Nanobody design against a UL30 family ribosomal protein

This site on the UL30 family ribosomal protein from Micrarchaeota archaeon mixes greasy side chains with acidic, basic and neutral polar ones across strands, helices and loops. A binder must cover the nonpolar surface without leaving polar groups stripped of water and short of a partner. All structures and outcomes here come from a prediction model, and real binding may differ.

The target sequence is: MLIAIIRVRGSIGVTHKVAETMKQLHLTRKNHCVVIEETETLKGMLQKVKDYVTWGELTEETNKKISAKGKQPYRLNPPKGGFKGSIKQPYPKGALGNRKEKINDLVNRML

The starting nanobody is: DVQLQASGGGSVQAGGSLRLSCVASQNISNFLQDGWYRQVPGSQRERVALIMGQDPEYAGSVEGRFTISRDNAKNSIYLQMNNLKPEDSAVYYCRALALNFYWGQGTQVTVSS

The predicted pose of the binder on its target:
């Protein structure tokens, strides 16, 4: 299953462990996006960085659109209409964490 | 771009073993996620095994029989296939995730009864 992971918050105040995990995921800048196959290892990495990223299950249609931007990490625009919630709170009240299939709406607003 | 060359397929009796190799044209030490997929004619390509760093994950149908590994010195990703069954017959593809998803050419595995 493909997932998309988007970095929502920047580098200010991040711990060494969060920064190292973000480097491993190639998510070193705000609005960068990585598309990857979900694994148990990846789920563990996402828990370490959950306060800085949002992710969810990517559709084939959305993957075709984002892939047209070239090489990963994809450098997305800020979302049209914003993140629709606090960047310090988990989805659905905020922007962070697992948003399941709703990640596709966010990706499309950032293309 | 990364080029991947898959090899090691062939014909084997049920219960036998094969080792697939996938050689990358570049250093693989920074590849994020690598793996093997397989495809039977008329079906979608299915995940067989993935590895992130040194952490493997397997499809349930091959767990305990197949082992994925990496050798960074040889820029290679391996699939050791033991106790092969006729249902393992397929074209096997390696895949790497570096700056993009890159696929190797397929290598045929045929397991006879």

Numbering runs sequentially along each chain and follows no antibody scheme. Substitutions are always in the binder, and each candidate is built on and compared with the template, the best design so far.

At the start, the binder's Leu32 and Gln33 (CDR1), Met52 (CDR2), and Leu97 and Phe101 (CDR3) gather around target Ile36. Framework Arg47 and CDR2 reach the target stretch from Glu37 to Leu42, while CDR3 also meets the loop carrying target Lys71 and Gln72.

Leu50→Phe + Leu97→Thr is predicted to bind far worse. In the template, Leu50 in CDR2 lies against target Glu37 and Thr39, and Leu97 in CDR3 against target Ile36. The model cannot place this candidate reliably, so there are no new contacts to read. A ring may crowd the first site, or threonine may be too short for the second.

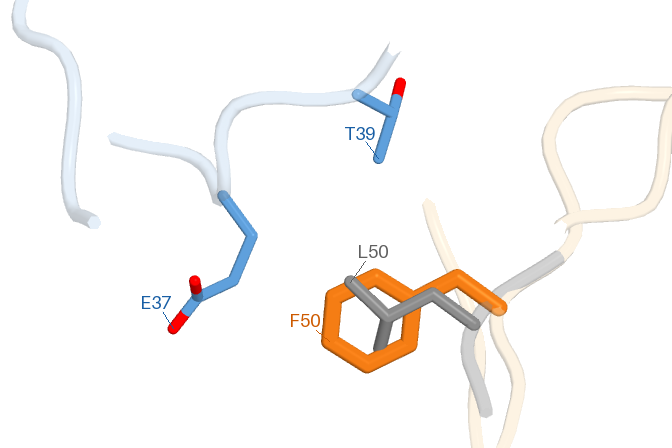
Leu50→Phe is shown with target Glu37 and Thr39, with the old side chain gray, the new one orange and target residues blue. The close-ups each come from a single predicted structure, whose polar contacts are dashed; the text counts only contacts that most of the models share.

With Gln33→Glu, computed binding goes down sharply. Gln33 in CDR1 rests on target Ile36 and Glu37 and hydrogen bonds to the Glu37 backbone, and its replacement leaves no trustworthy pose. Glutamate has nearly the same shape, so the likely trouble is chemical: it lacks the amide's hydrogen bond donor and brings a negative charge beside an acidic residue.

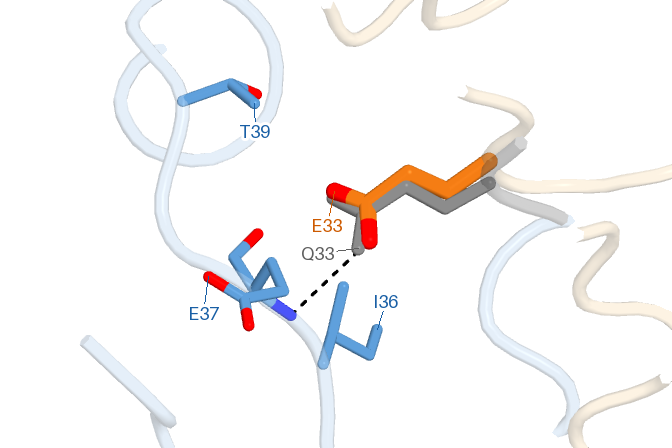
Gln33→Glu is shown with target Ile36, Glu37 and Thr39.

Gln33→Val + Leu99→Tyr scores far below the template. Valine's side chain cannot hydrogen bond to the target's Glu37 backbone. Leu99 in CDR3 normally leans on target Lys71 and makes a backbone-to-backbone hydrogen bond with Gln72. With the new complex too uncertain to inspect, either substitution could be responsible.

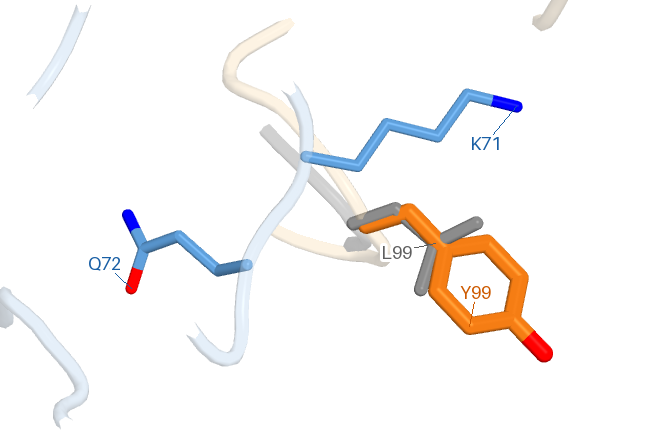
Leu99→Tyr is shown with target Lys71 and Gln72.

Leu99→Glu makes the modelled interaction stronger. Like leucine, glutamate lies along target Lys71 and keeps the main-chain bond to Gln72. No salt bridge appears, so the contacts alone do not explain the gain, though a negative charge near the lysine is a plausible reason. This candidate becomes the template.

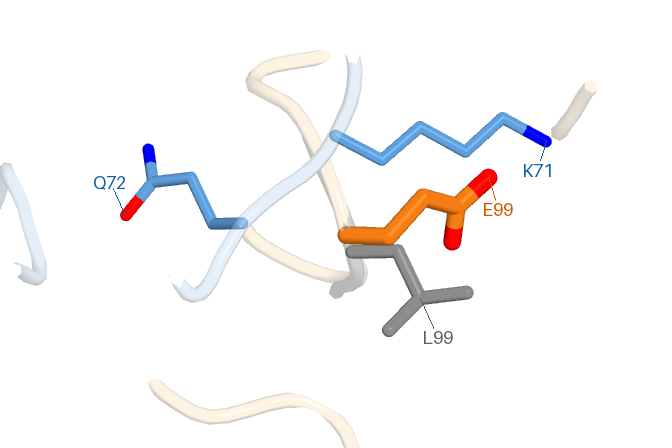
Leu99→Glu is shown with target Lys71 and Gln72.

Met52→Phe is much less likely to bind, by the model. Methionine in CDR2 fits among target Ile36, Thr41 and Leu42. The ring keeps Thr41 but trades the others for Leu25 and Met45, and the binder's Leu50 loses target Thr39. Both side chains are hydrophobic, which suggests that shape matters: a flexible chain can settle where a rigid ring cannot.

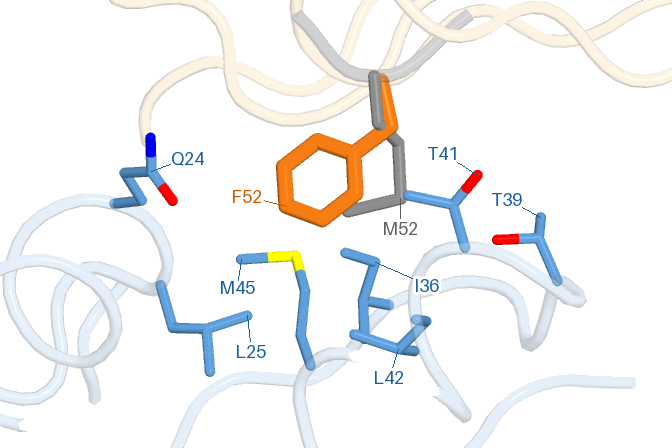
Met52→Phe is shown with target Gln24, Leu25, Ile36, Thr39, Thr41, Leu42 and Met45.

For Gly53→Asn + Glu99→Asp, computed binding goes up. Glycine in CDR2 has no steady contact, and asparagine only brushes target Gln24 and Thr41. Asp99 keeps glutamate's contacts and adds a salt bridge to target Lys71, as does the binder's N-terminal Asp1. The shorter acid may position its charge better, although the substitutions are not tested separately. Both are carried forward.

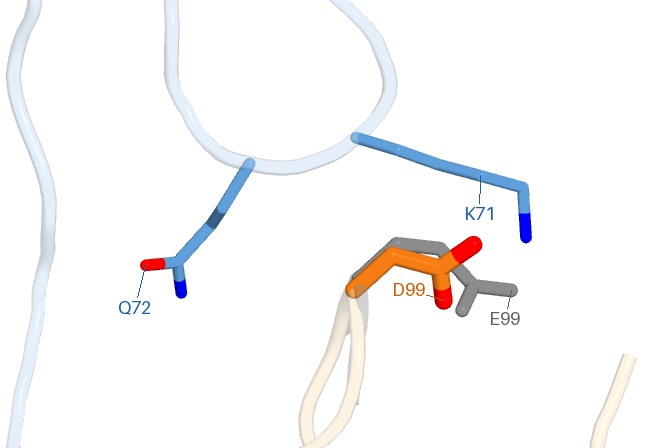
Glu99→Asp is shown with target Lys71 and Gln72.

Gln33→Arg + Tyr102→Gln scores well below this template. Tyr102 in CDR3 only grazes target Lys71, whereas Gln33 holds the target's Glu37 backbone, and the candidate has no dependable pose. Arginine might seem a good partner for Glu37, but it could be too long for this spot. The loss of tyrosine may also contribute.

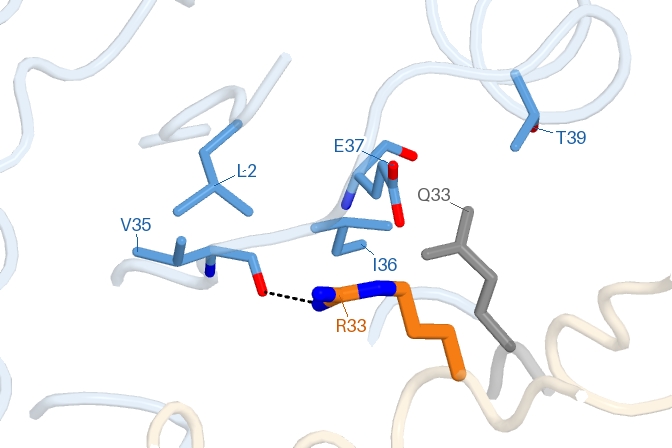
Gln33→Arg is shown with target Leu2, Val35, Ile36, Glu37 and Thr39.

Leu97→Asn is predicted to bind better. This CDR3 position gives up nonpolar contact with target Ile36 and instead hydrogen bonds to the Val35 backbone and to Gln72. CDR1 also gains: Asn30 makes a backbone hydrogen bond with target His26, and Leu32 reaches target Leu25 and Val34. An amide both donates and accepts hydrogen bonds, so it probably satisfies polar groups that leucine cannot. Asn97 joins the template.

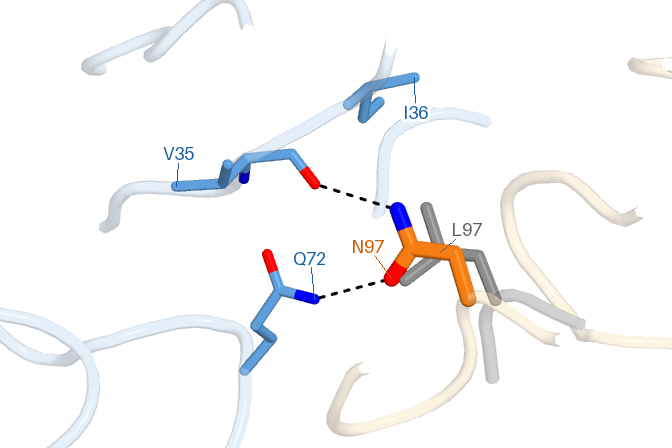
Leu97→Asn is shown with target Val35, Ile36 and Gln72.

With Leu50→Gln + Asn97→Thr, the modelled interaction gets much weaker. Gln50 keeps only a faint touch on target Glu37 and Thr39, and Thr97 skims target Val35, Ile36 and Gln72 without asparagine's hydrogen bonds. The binder's Leu32 loses target Val34, while its Asp55 gains a hydrogen bond to target Thr41. Both substituted sites loosen, so the loss cannot be assigned to one.

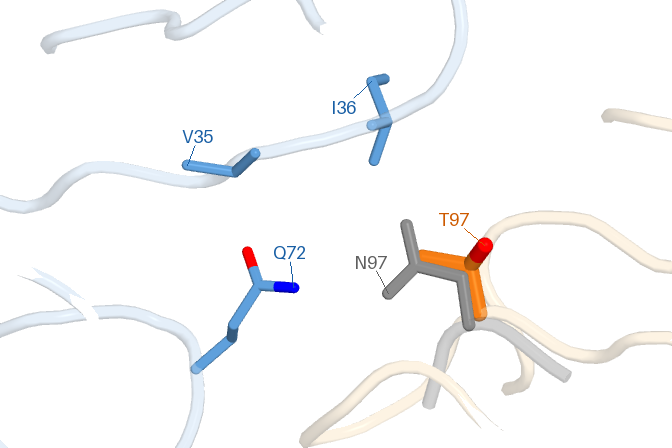
Asn97→Thr is shown with target Val35, Ile36 and Gln72.

Asn30→Arg + Asn97→Ser is also predicted to bind far worse. Arg30 in CDR1 retains the backbone hydrogen bond with target His26. Ser97 makes only marginal contact with target Val35, and Leu32 again slips off target Val34. Position 97 is the likelier cause, since a short hydroxyl side chain seems unable to span the gap that the amide bridges.

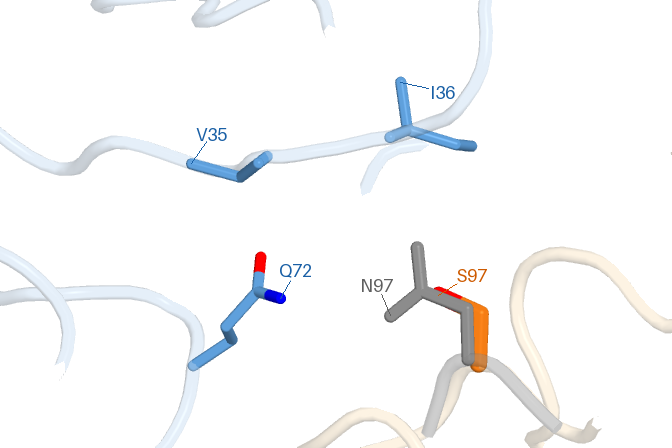
Asn97→Ser is shown with target Val35, Ile36 and Gln72.

Asn53→His leaves computed binding about the same. Histidine sits against target Gln24, where asparagine just skirts Gln24 and Thr41. Firmer contact at this edge of CDR2 apparently adds little, and the template keeps Asn53.

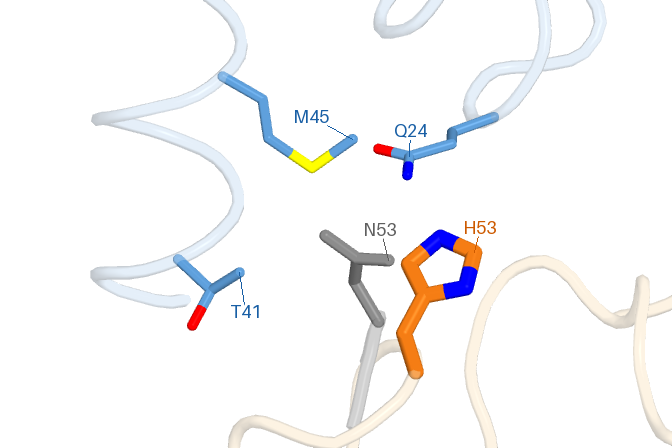
Asn53→His is shown with target Gln24, Thr41 and Met45.

Asp55→Thr scores level with the template. Aspartate in CDR2 rests against target Thr41, which threonine hardly reaches. Neither the charge nor this contact seems essential, and Asp55 stays.

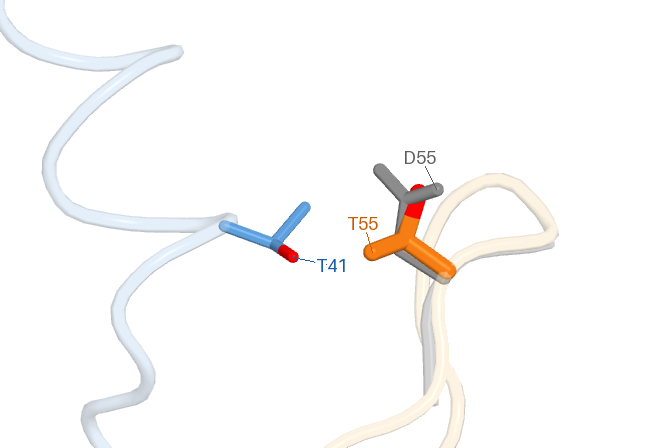
Asp55→Thr is shown with target Thr41.

Asp99→Tyr + Phe101→Tyr sends computed binding steeply down. Tyr99 keeps contact with target Lys71 and the main-chain bond to Gln72, but cannot form the salt bridge. Tyr101 exchanges phenylalanine's nonpolar contact with target Leu2 and Val35 for hydrogen bonds to the backbone of Val35 and Glu37, and Leu32 loses target Val34. The new bonds evidently do not make up for what the pair gives away.

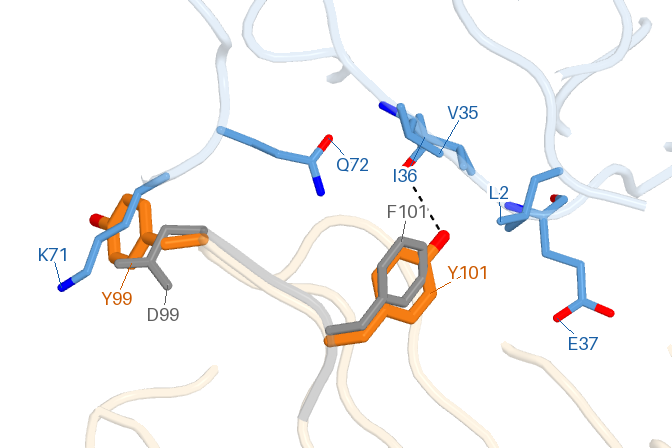
Phe101→Tyr and Asp99→Tyr are shown with target Leu2, Val35, Ile36, Glu37, Lys71 and Gln72.

Arg95→Tyr is about as likely to bind as the template, by the model. Both side chains at this CDR3 position make only glancing contact with target Glu37. Elsewhere, Asn53 gains target Met45 and Leu50 loses target Glu37, shifts that may offset each other. The template is unchanged.

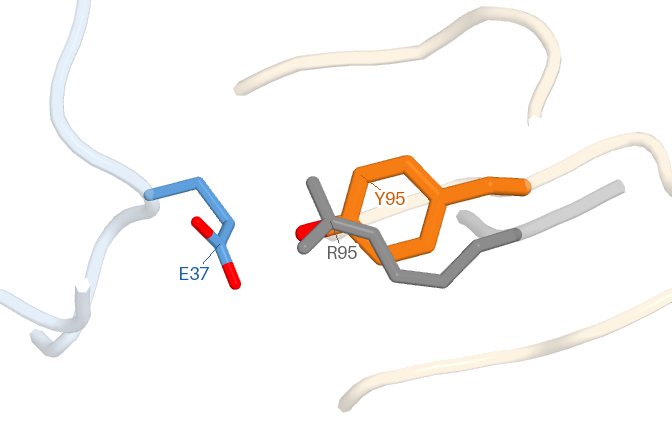
Arg95→Tyr is shown with target Glu37.

With Arg95→Lys, the modelled interaction holds steady. Lysine preserves the positive charge and the same slight contact with target Glu37. Since uncharged tyrosine does equally well, charge here probably matters little, and Arg95 remains.

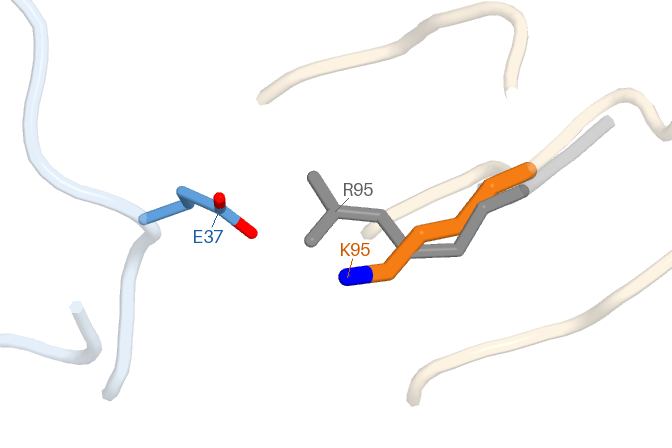
Arg95→Lys is shown with target Glu37.

Asn53→Leu + Ala98→Ser is predicted to bind about as well as the template. Leu53 settles against target Gln24 and Met45, and Ser98 in CDR3 gains a backbone hydrogen bond with target Gln72, which alanine scarcely contacts. These extra contacts bring no clear benefit, for reasons the structure does not reveal, and neither substitution is kept.

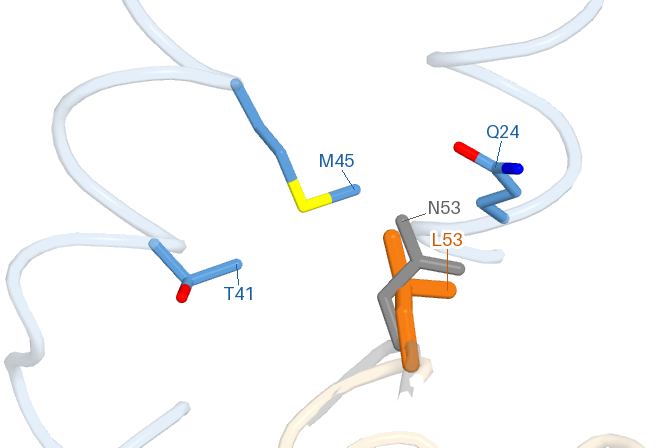
Asn53→Leu is shown with target Gln24, Thr41 and Met45.

Asp99→Trp scores far below the template. Tryptophan still lies on target Lys71 and keeps the backbone bond to Gln72, but the salt bridge is gone. As a lone substitution, it supports the inference that an acid suits this position better than a large neutral surface, although its bulk may hurt as well.

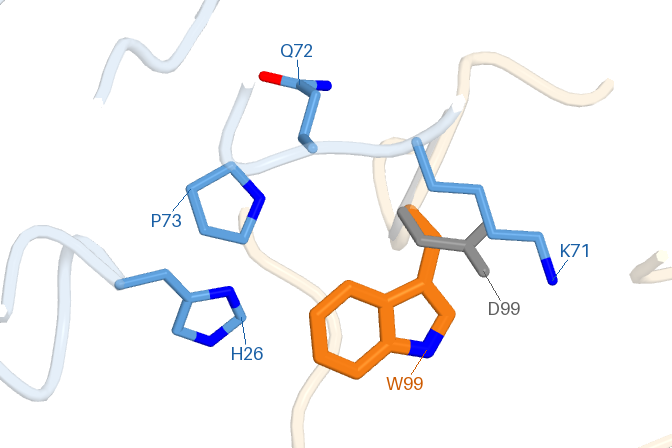
Asp99→Trp is shown with target His26, Lys71, Gln72 and Pro73.

Asn30→Asp makes no appreciable difference to computed binding. The backbone hydrogen bond with target His26 persists, as it does with arginine, which fits a contact that depends little on the side chain. Asn30 is retained.

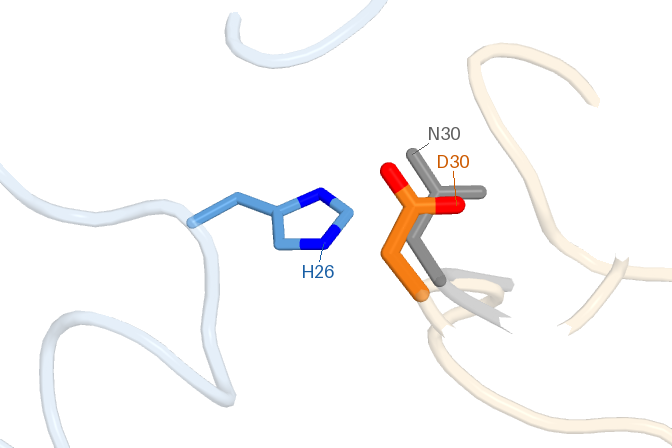
Asn30→Asp is shown with target His26.

The best design overall is the template carrying Gly53→Asn + Leu97→Asn + Leu99→Asp relative to the start. It is predicted to bind far better than the starting nanobody, and its interface is modelled with confidence.

Its sequence is: DVQLQASGGGSVQAGGSLRLSCVASQNISNFLQDGWYRQVPGSQRERVALIMNQDPEYAGSVEGRFTISRDNAKNSIYLQMNNLKPEDSAVYYCRANADNFYWGQGTQVTVSS

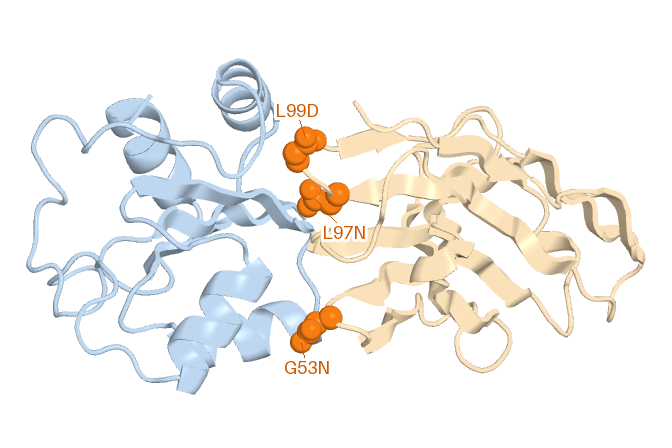
The final complex is shown with the target pale blue, the binder pale orange and the side chains that differ from the start as orange spheres.

For this target, the predictions favor a nonpolar core with precisely placed polar groups. The binder's Leu32 and flexible Met52 cover target Ile36 and its hydrophobic neighbors, Phe101 covers target Leu2 and Val35, and Leu50 lies over target Glu37 and Thr39. Amides suit binder positions 33 and 97, with glutamine bonding to the target's Glu37 backbone and asparagine linking its Val35 backbone and Gln72. Position 99 favors an acid, with aspartate pairing with target Lys71. The binder's Arg47 and Glu57 bond to the backbone of target Glu38 and Glu40, though neither is varied here.

The predictions argue against glutamate at binder position 33, phenylalanine at 52 and tryptophan at 99. Valine or arginine at 33, phenylalanine or glutamine at 50, serine or threonine at 97, and tyrosine at 99 or 101 are also suspect, but appear only in paired substitutions. Positions 30, 53, 55, 95 and 98 tolerate some change, with no clear predicted gain over the final design.